# A nanobody against a CRM domain

This site poses a problem of mixed chemistry: a helix rich in acidic and polar side chains also exposes nonpolar surface, and the nearby loops carry charges of both signs. A binder has to cover the oily patches while leaving polar groups with water or a partner.

The target is a CRM domain-containing protein from Pseudomonadota: MPLSKKQIKFLRAKCHDLKAVIMLGQKGLTEEVLNELEIALTHHELVKIKLSVDDRDERKKMIVKICEKSQSKEVQSIGKTLSVYRVNPDKAIIEIPKG

The starting binder is a nanobody: QVQLQESGGGLVQAGGSLRLSCAASGRSISDYDMGWFRKAPGKEREFVAAIRRDDGSTYYADSVKGRFAFSRDNAKNTVYLQMNSLKPEDTAVYYCVAYQFEKYGGSYLLPRLYWGQGTQVTVSS

This is the structural model for those sequences.
């Protein structure tokens, strides 16, 4: 289910206090990076990723691939920084508002 | 540098149980979150379970929830994965992993994962 405008606004406010910033380098979205991202999403639900990709079109494609492979939703993309969200329904850490 | 050694795998009939152990050396597991991944032939490694160092909170993949239980014994520097009601679909090499997230103002890298060598679990019908 897609995130509502209210939910996105709430999650964007949370992004200011994020402790983890994940770097994707020239290797891109490797299996090891996917395993590391899975752990980060499982523990934090909301994760900030720095994309070391200068080309805007390549960066957009990377964002789509990240969300697809990690089963997460894009929350915010500012410059080279992407924030993604995936709920952990049994142990939700972030109390997301209703629609 | 933490080193991890899994044990307790084997062949078991569907519906049976196994207990996997992951013994750590070089560092105390009290400094790490711990996890289990598994890899079946022809599939990517998949998350199975995690346990936090702070409060002992456990996380499970949907496919194993209610059947697997993850526990930590800091005194023995070992973690355990109790696997009950095993299914043929659980057949895989199971890998223990140790990791830490960066503190305030630290590196902006993904958590570094320290992997064990893996232990084979085979569930026959």
């Amino acid at each position: 289910m897609p995130l509502s405008k209210k939910q996105i606004k709430f999650l964007r406010a949370k992004c200011h206090d994020l402790k983890a910033v994940i770097m994707l380098g020239q290797k891109g979205l490797t299996e090891e990076v996917l395993n590391e991202l899975e752990i980060a999403l499982t523990h934090h639900e909301l994760v900030k990723i720095k994309l070391s990709v200068d080309d805007r079109d390549e960066r957009k494609k990377m964002i789509v691939k990240i969300c697809e492979k990690s089963q997460s939703k894009e929350v915010q993309s500012i410059g080279k920084t992407l924030s993604v969200y995936r709920v952990n329904p049994d142990k939700a850490i972030i109390e997301i508002p209703k629609g | 540098q933490v080193q991890l050694q899994e044990s307790g795998g084997g062949l078991v009939q569907a519906g049976g149980s196994l207990r996997l152990s992951c013994a750590a050396s070089g560092r105390s597991i009290s400094d790490y979150d711990m996890g289990w991944f598994r890899k079946a032939p022809g599939k990517e490694r998949e998350f199975v379970a995690a346990i936090r160092r702070d409060d002992g909170s456990t996380y499970y993949a949907d496919s194993v929830k209610g059947r697997f239980a993850f526990s930590r014994d800091n005194a023995k520097n070992t973690v355990y994965l109790q696997m009950n009601s095993l299914k043929p679909e659980d057949t895989a090499v199971y890998y223990c992993v140790a990791y830490q997230f960066e503190k305030y103002g630290g590196s902006y890298l993904l958590p570094r994962l320290y992997w064990g060598q893996g232990t084979q679990v085979t569930v026959s019908s």

Residues are numbered sequentially along each chain, not by an antibody scheme. Every structure and binding outcome here is calculated, and none is measured. Each variant carries swaps in the binder and is compared with the baseline, the best design up to that point.

## The CDR2 edge

Q: Ser57 only grazes the target's Lys91. What happens with isoleucine in its place?

A: Predicted binding is stronger, and this variant becomes the baseline. Ile57 lies against Lys91, probably covering the nonpolar stem of the lysine. The binder's Arg52 and Tyr108 also gain contact with the target's His43 and His44, respectively.

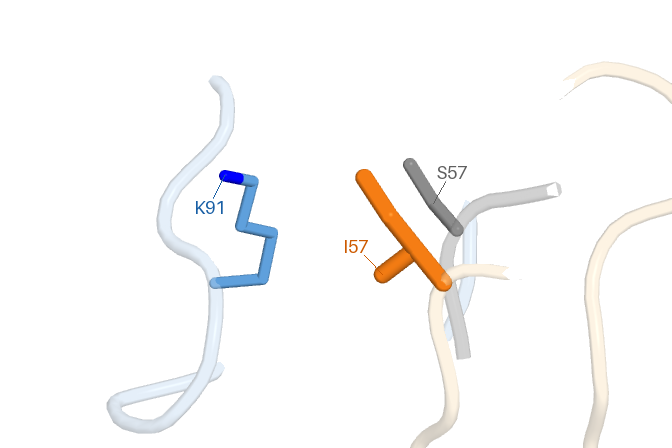
Isoleucine (orange, new) in place of Ser57 (gray, old), beside the target's Lys91 (blue). Each close-up shows one of several predicted models, with close polar atoms joined by dashes; the text follows the consensus of the predictions, so the two can differ.

Q: Tyr59 rests on the target's Thr42, His43, Asn88 and Lys91. How does phenylalanine fare in its place?

A: The swap is predicted to be harmless, and the baseline stays. Phe59 keeps Thr42 and Asn88 but leaves the other two, and the binder's Arg52 loses His43. The hydroxyl seems to contribute little.

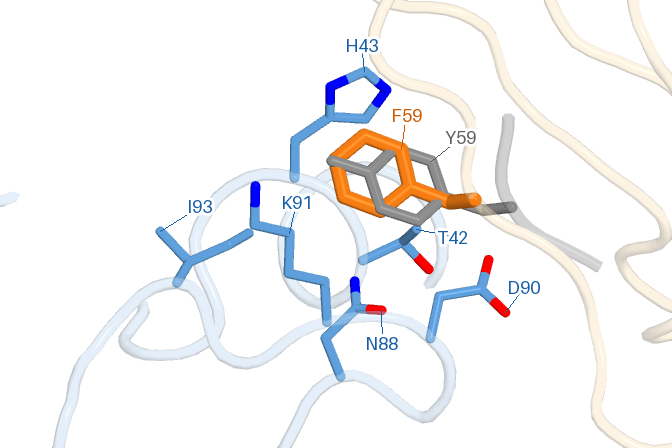
Phenylalanine in place of Tyr59, near the target's Thr42, His43, Asn88 and Lys91.

## CDR3 and the helix face

Q: Leu109 just brushes the target's Val21. What does glycine in its place do?

A: Predicted binding is about the same, so the swap is not kept. Glycine also brushes Val21, suggesting that the leucine side chain does little in this pose.

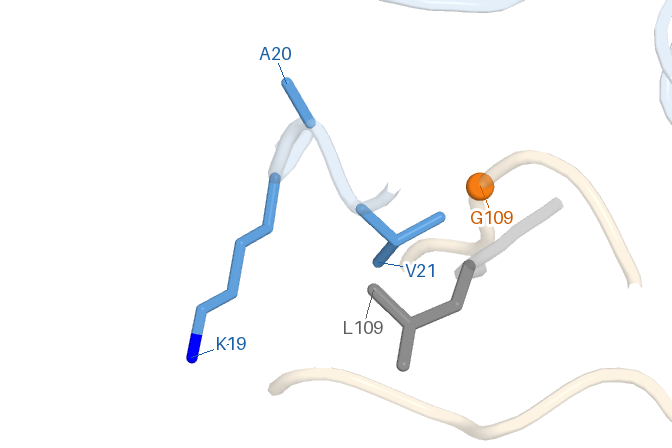
Glycine in place of Leu109, near the target's Lys19, Ala20 and Val21.

Q: Pro111 sits against the target's Glu36. What about threonine in its place?

A: Predicted binding is much stronger, giving a new baseline. Thr111 has no lasting target contact. However, the binder's Gly106 gains a backbone-to-backbone hydrogen bond with the target's Asp17, Leu109 meets Val21, and Arg45 leans on Glu31. The binder's Arg52, Tyr59 and Leu110 lose some contact. Removing proline's rigid ring may let CDR3 settle differently.

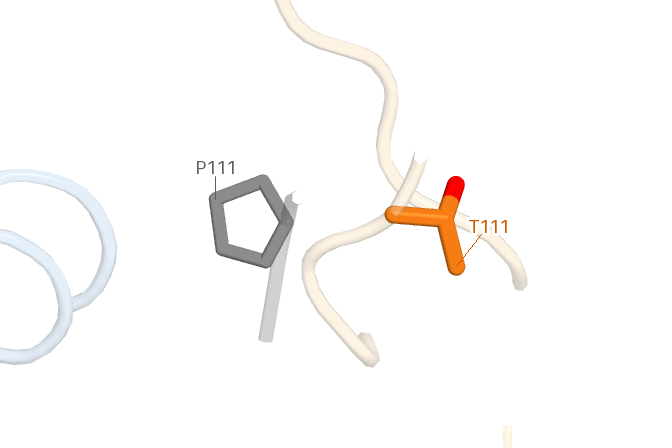
Threonine in place of Pro111, with the old binder overlaid on the new pose.

Q: Leu110 lies on the target's Glu36 and Ile39, which Leu113 only skims. What follows from tyrosine in place of Leu110 and valine in place of Leu113?

A: The pair is expected to hurt badly and is dropped. No reliable bound arrangement emerges. These leucines may suit the helix in shape, but neither swap can be blamed alone.

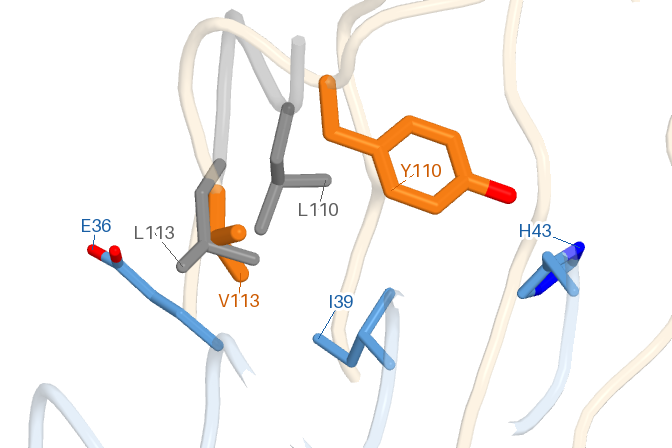
Tyrosine in place of Leu110 and valine in place of Leu113, overlaid on the earlier pose near the target's Glu36, Ile39 and His43.

## Aromatic rings and their neighbours

Q: Tyr59 now rests on just Thr42 and Asn88 of the target. What does phenylalanine in its place do here?

A: Predicted binding holds steady, and tyrosine stays. Phe59 makes the same contacts, so the ring appears sufficient for them.

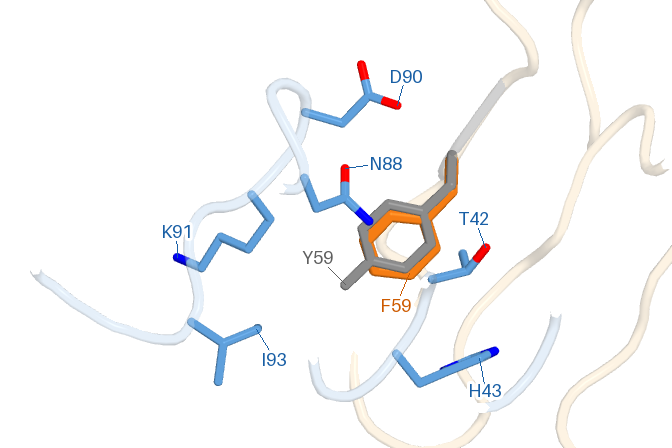
Phenylalanine in place of Tyr59, near the target's Thr42 and Asn88.

Q: Tyr104 leans on the target's Lys19. How does leucine do in its place?

A: It is expected neither to help nor to hurt, and is not adopted. Leu104 also reaches Lys19, so this contact probably needs no aromatic ring.

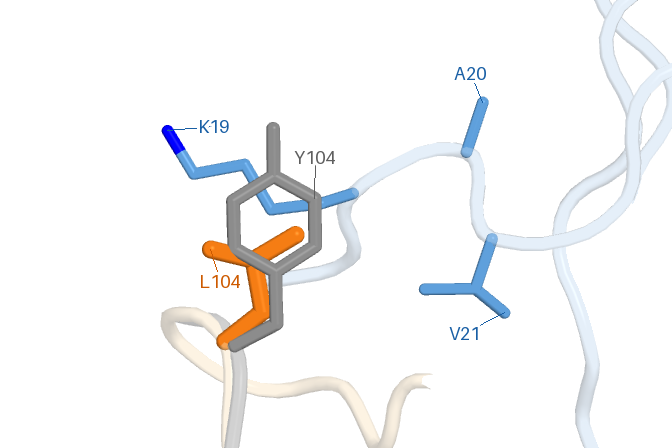
Leucine in place of Tyr104, near the target's Lys19, Ala20 and Val21.

Q: Leu110 covers the target's Glu36 and Ile39, with Leu113 at their fringe. What about arginine in place of Leu110 and tyrosine in place of Leu113?

A: Predicted binding is far weaker, and both leucines stay. The variant cannot be placed on the target with confidence. Arginine could in principle pair with glutamate, but two larger side chains may crowd the helix. Their separate effects are unknown.

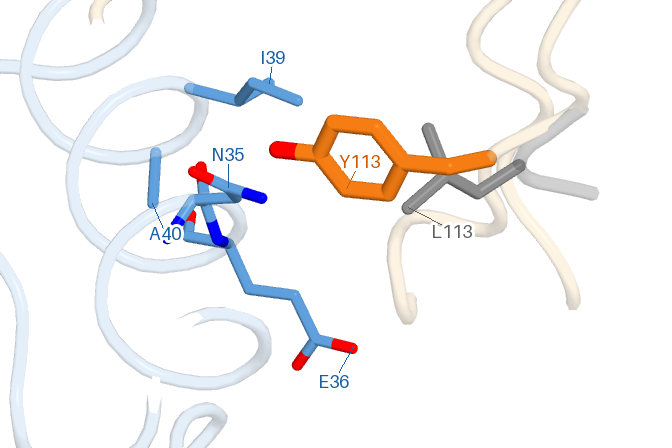
Tyrosine in place of Leu113, overlaid on the earlier pose near the target's Asn35, Glu36, Ile39 and Ala40.

Q: The binder's Asp33 touches the target's His43, and its Tyr108 touches His44. What comes of tyrosine in place of Asp33 and threonine in place of Tyr108?

A: The pair is predicted to be very harmful and is set aside. Tyr33 still meets His43, but Thr108 only grazes the target's Lys19, Ala20 and Val21. Despite contacts gained elsewhere, the binder loses backbone hydrogen bonds to Asp17 and Asp90, and its Phe101 leaves Ile39. Losing the ring at 108 is a plausible cause, though this variant does not isolate it.

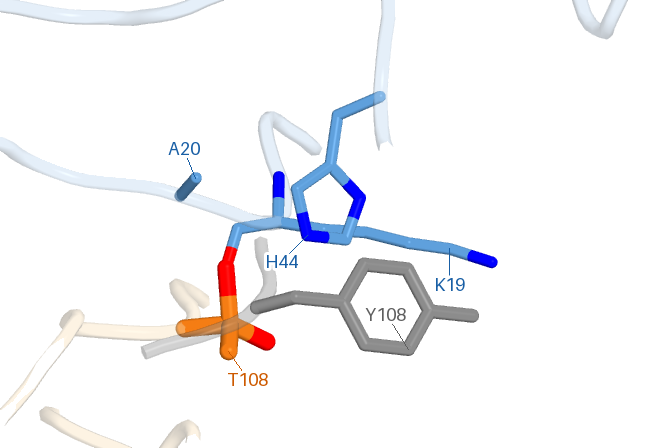
Threonine in place of Tyr108, near the target's Lys19, Ala20 and His44.

## The Asp17 loop and the histidine pair

Q: Gly106 hydrogen-bonds to the target's Asp17, backbone to backbone, and Leu109 now rests on Val21. What happens with glutamate in place of Gly106 and glycine in place of Leu109?

A: The pair is predicted to be helpful, and both swaps enter the baseline. Glu106 lies against Asp17 without the backbone bond, while Gly109 hardly reaches Val21. The binder's Ser107, Tyr108 and Tyr59 gain contact with the target's Leu18, Val21 and His43, respectively. Two acids would not normally attract, so a reseated loop is the likelier explanation. Neither swap can claim sole credit.

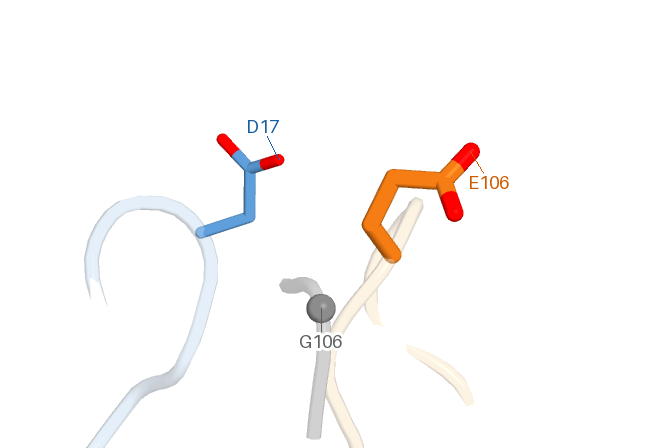
Glutamate in place of Gly106, beside the target's Asp17.

Q: Tyr99 covers the target's Ile39 and His43 and hydrogen-bonds to the histidine. What does phenylalanine in its place do?

A: Predicted binding is weaker, so tyrosine stays. Phe99 covers both residues but lacks the hydrogen bond, and the binder's Asp33 loses His43. This hydroxyl, with its polar partner, appears to matter.

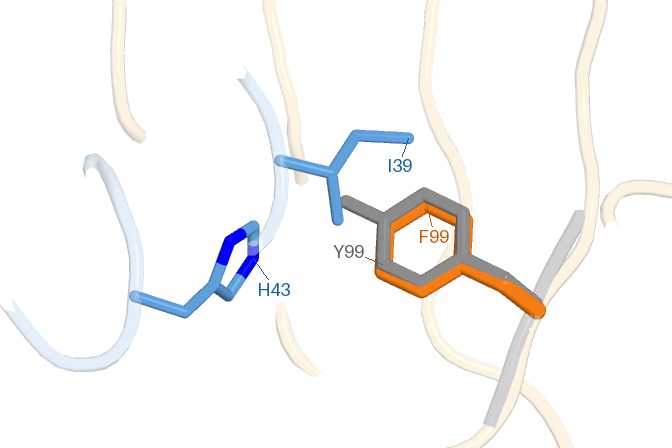
Phenylalanine in place of Tyr99, near the target's Ile39 and His43.

Q: Tyr108 touches the target's Val21 and His44 and hydrogen-bonds to the Leu46 backbone. How does glycine fare in its place?

A: It is expected to hurt greatly and is discarded. Gly108 merely skims the target's Ala20, and the binder's Arg45, Glu106 and Ser107 lose contact with Glu31, Asp17 and Leu18. The tyrosine probably anchors this stretch of CDR3.

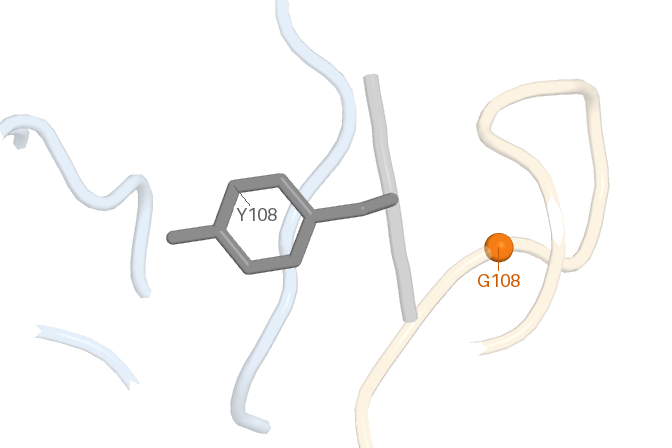
Glycine in place of Tyr108, with the old binder overlaid on the new pose.

Q: Phe101 spans the target's Ile39, Ala40, His43 and His44. What about threonine in its place?

A: Predicted binding becomes much weaker, and the baseline stands. Thr101 reaches only His43, while the binder's Glu106 and Ser107 lose contacts with the Asp17 loop. A small polar side chain probably cannot cover this patch or support the neighbouring loop.

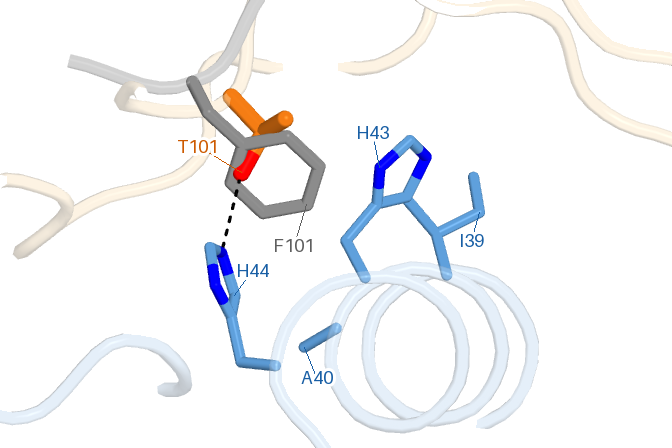
Threonine in place of Phe101, near the target's Ile39, Ala40, His43 and His44.

## CDR2 and CDR3 on either side of the helix

Q: Tyr59 again touches the target's Thr42, His43, Asn88 and Lys91. What does phenylalanine in its place do on this baseline?

A: Predicted binding is essentially unchanged, and the swap is not kept. Phe59 holds only Thr42 and Asn88, suggesting that the other contacts add little.

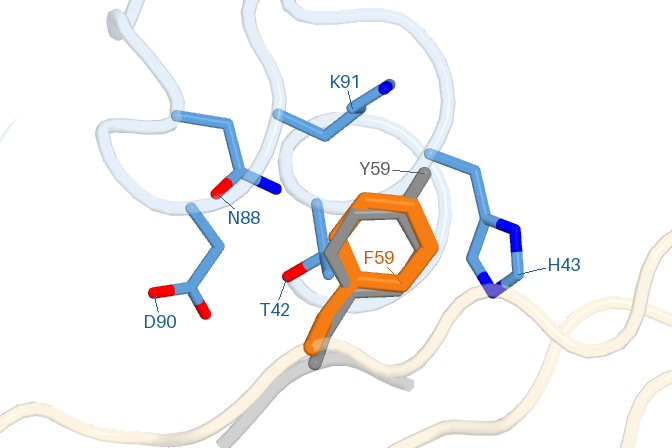
Phenylalanine in place of Tyr59, with the target's Thr42, His43, Asn88 and Lys91.

Q: Ser107 lies along the target's Leu18 and Lys19, hydrogen-bonding to the Lys19 backbone. What follows from proline in its place?

A: The swap is predicted to be severely harmful, so serine stays. Pro107 makes no stable contact. The binder's Glu106 leaves Asp17, and its Tyr108 trades Val21 and His44 for Lys19. Proline cannot donate a hydrogen bond and restricts the backbone, either of which could unseat the loop.

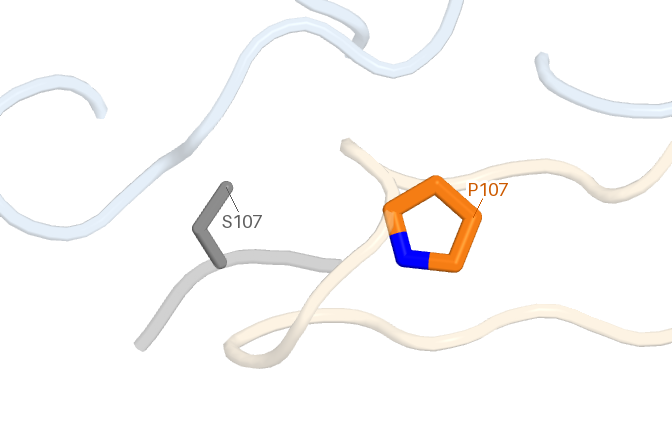
Proline in place of Ser107, with the old binder overlaid on the new pose.

Q: Thr58 hydrogen-bonds through its backbone to the target's Lys91. How does serine do in its place?

A: This swap is predicted to be harmless and is not carried forward. Ser58 has no persistent target contact, so that bond seems dispensable.

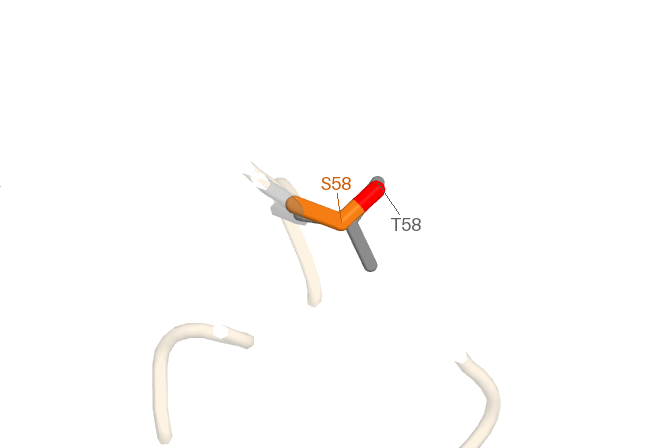
Serine in place of Thr58.

Q: Tyr59 touches the target's Thr42, His43, Asn88 and Lys91, while Phe101 covers Ile39, Ala40, His43 and His44. What happens with asparagine in place of Tyr59 and glutamine in place of Phe101?

A: Predicted binding is far weaker, and both rings stay. No dependable pose is found. Polar amides probably replace the rings' broad surfaces poorly. The earlier threonine swap suggests that losing Phe101 could suffice, leaving asparagine's share unknown.

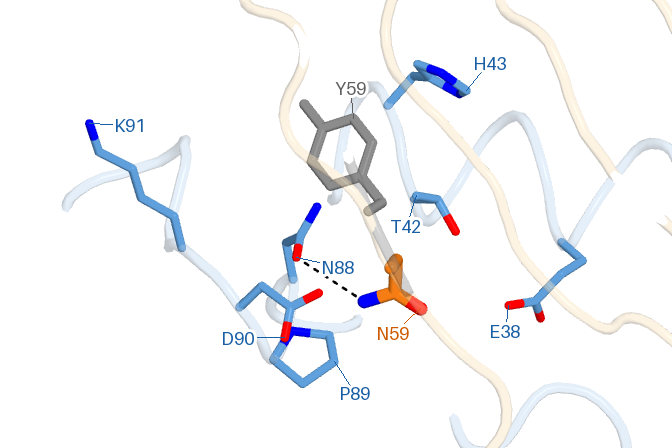
Asparagine in place of Tyr59, near the target's Thr42, His43, Asn88 and Lys91.

Q: Thr58 bonds through its backbone to the target's Lys91, and Leu110 covers Glu36 and Ile39. What about alanine in place of Thr58 and isoleucine in place of Leu110?

A: Together they are expected to hurt considerably, and neither is kept. Ala58 only grazes Lys91. Ile110 keeps both contacts, but the binder's Glu106 loses Asp17, and its Tyr108 loses Val21 and the bond to Leu46. Isoleucine's branching near the backbone may shift CDR3, though the swaps are not separated.

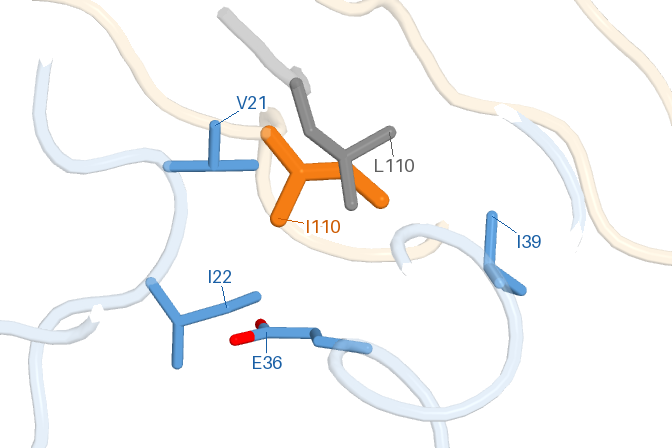
Isoleucine in place of Leu110, near the target's Val21, Ile22, Glu36 and Ile39.

## The whole interface

The best design carries Ile57, Glu106, Gly109 and Thr111. Its interface is modelled with confidence, and its predicted binding is much stronger than that of the starting nanobody.

Its sequence is: QVQLQESGGGLVQAGGSLRLSCAASGRSISDYDMGWFRKAPGKEREFVAAIRRDDGITYYADSVKGRFAFSRDNAKNTVYLQMNSLKPEDTAVYYCVAYQFEKYGESYGLTRLYWGQGTQVTVSS

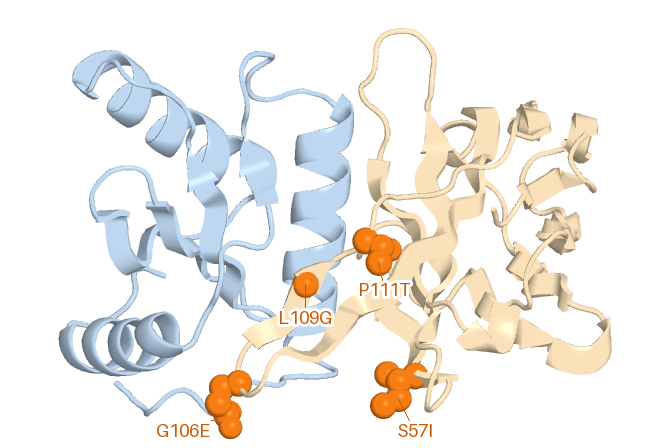
The final complex, with the target pale blue, the binder pale orange and the changed side chains as orange spheres.

The predictions favor a binder that covers the target's Ile39, His43 and His44 with aromatic rings. Phe101 supplies a broad nonpolar face, Tyr99 adds a hydrogen bond to His43, and Tyr108 links Val21, His44 and the Leu46 backbone. Beside them, Ser107 offers a small hydrogen-bonding group to the target's Lys19 backbone.

They also favor isoleucine at binder position 57 against the target's Lys91, threonine over proline at 111, and Glu106 together with Gly109. Leucines at 110 and 113 are the safest choice along the helix, although they are changed only in paired swaps. Position 59 accepts either tyrosine or phenylalanine, 58 tolerates serine, and 104 tolerates leucine.

The changes to avoid, on these predictions, are shrinking the rings at 101 or 108, removing the hydroxyl at 99, putting proline at 107, and adding bulk at 110 and 113 together.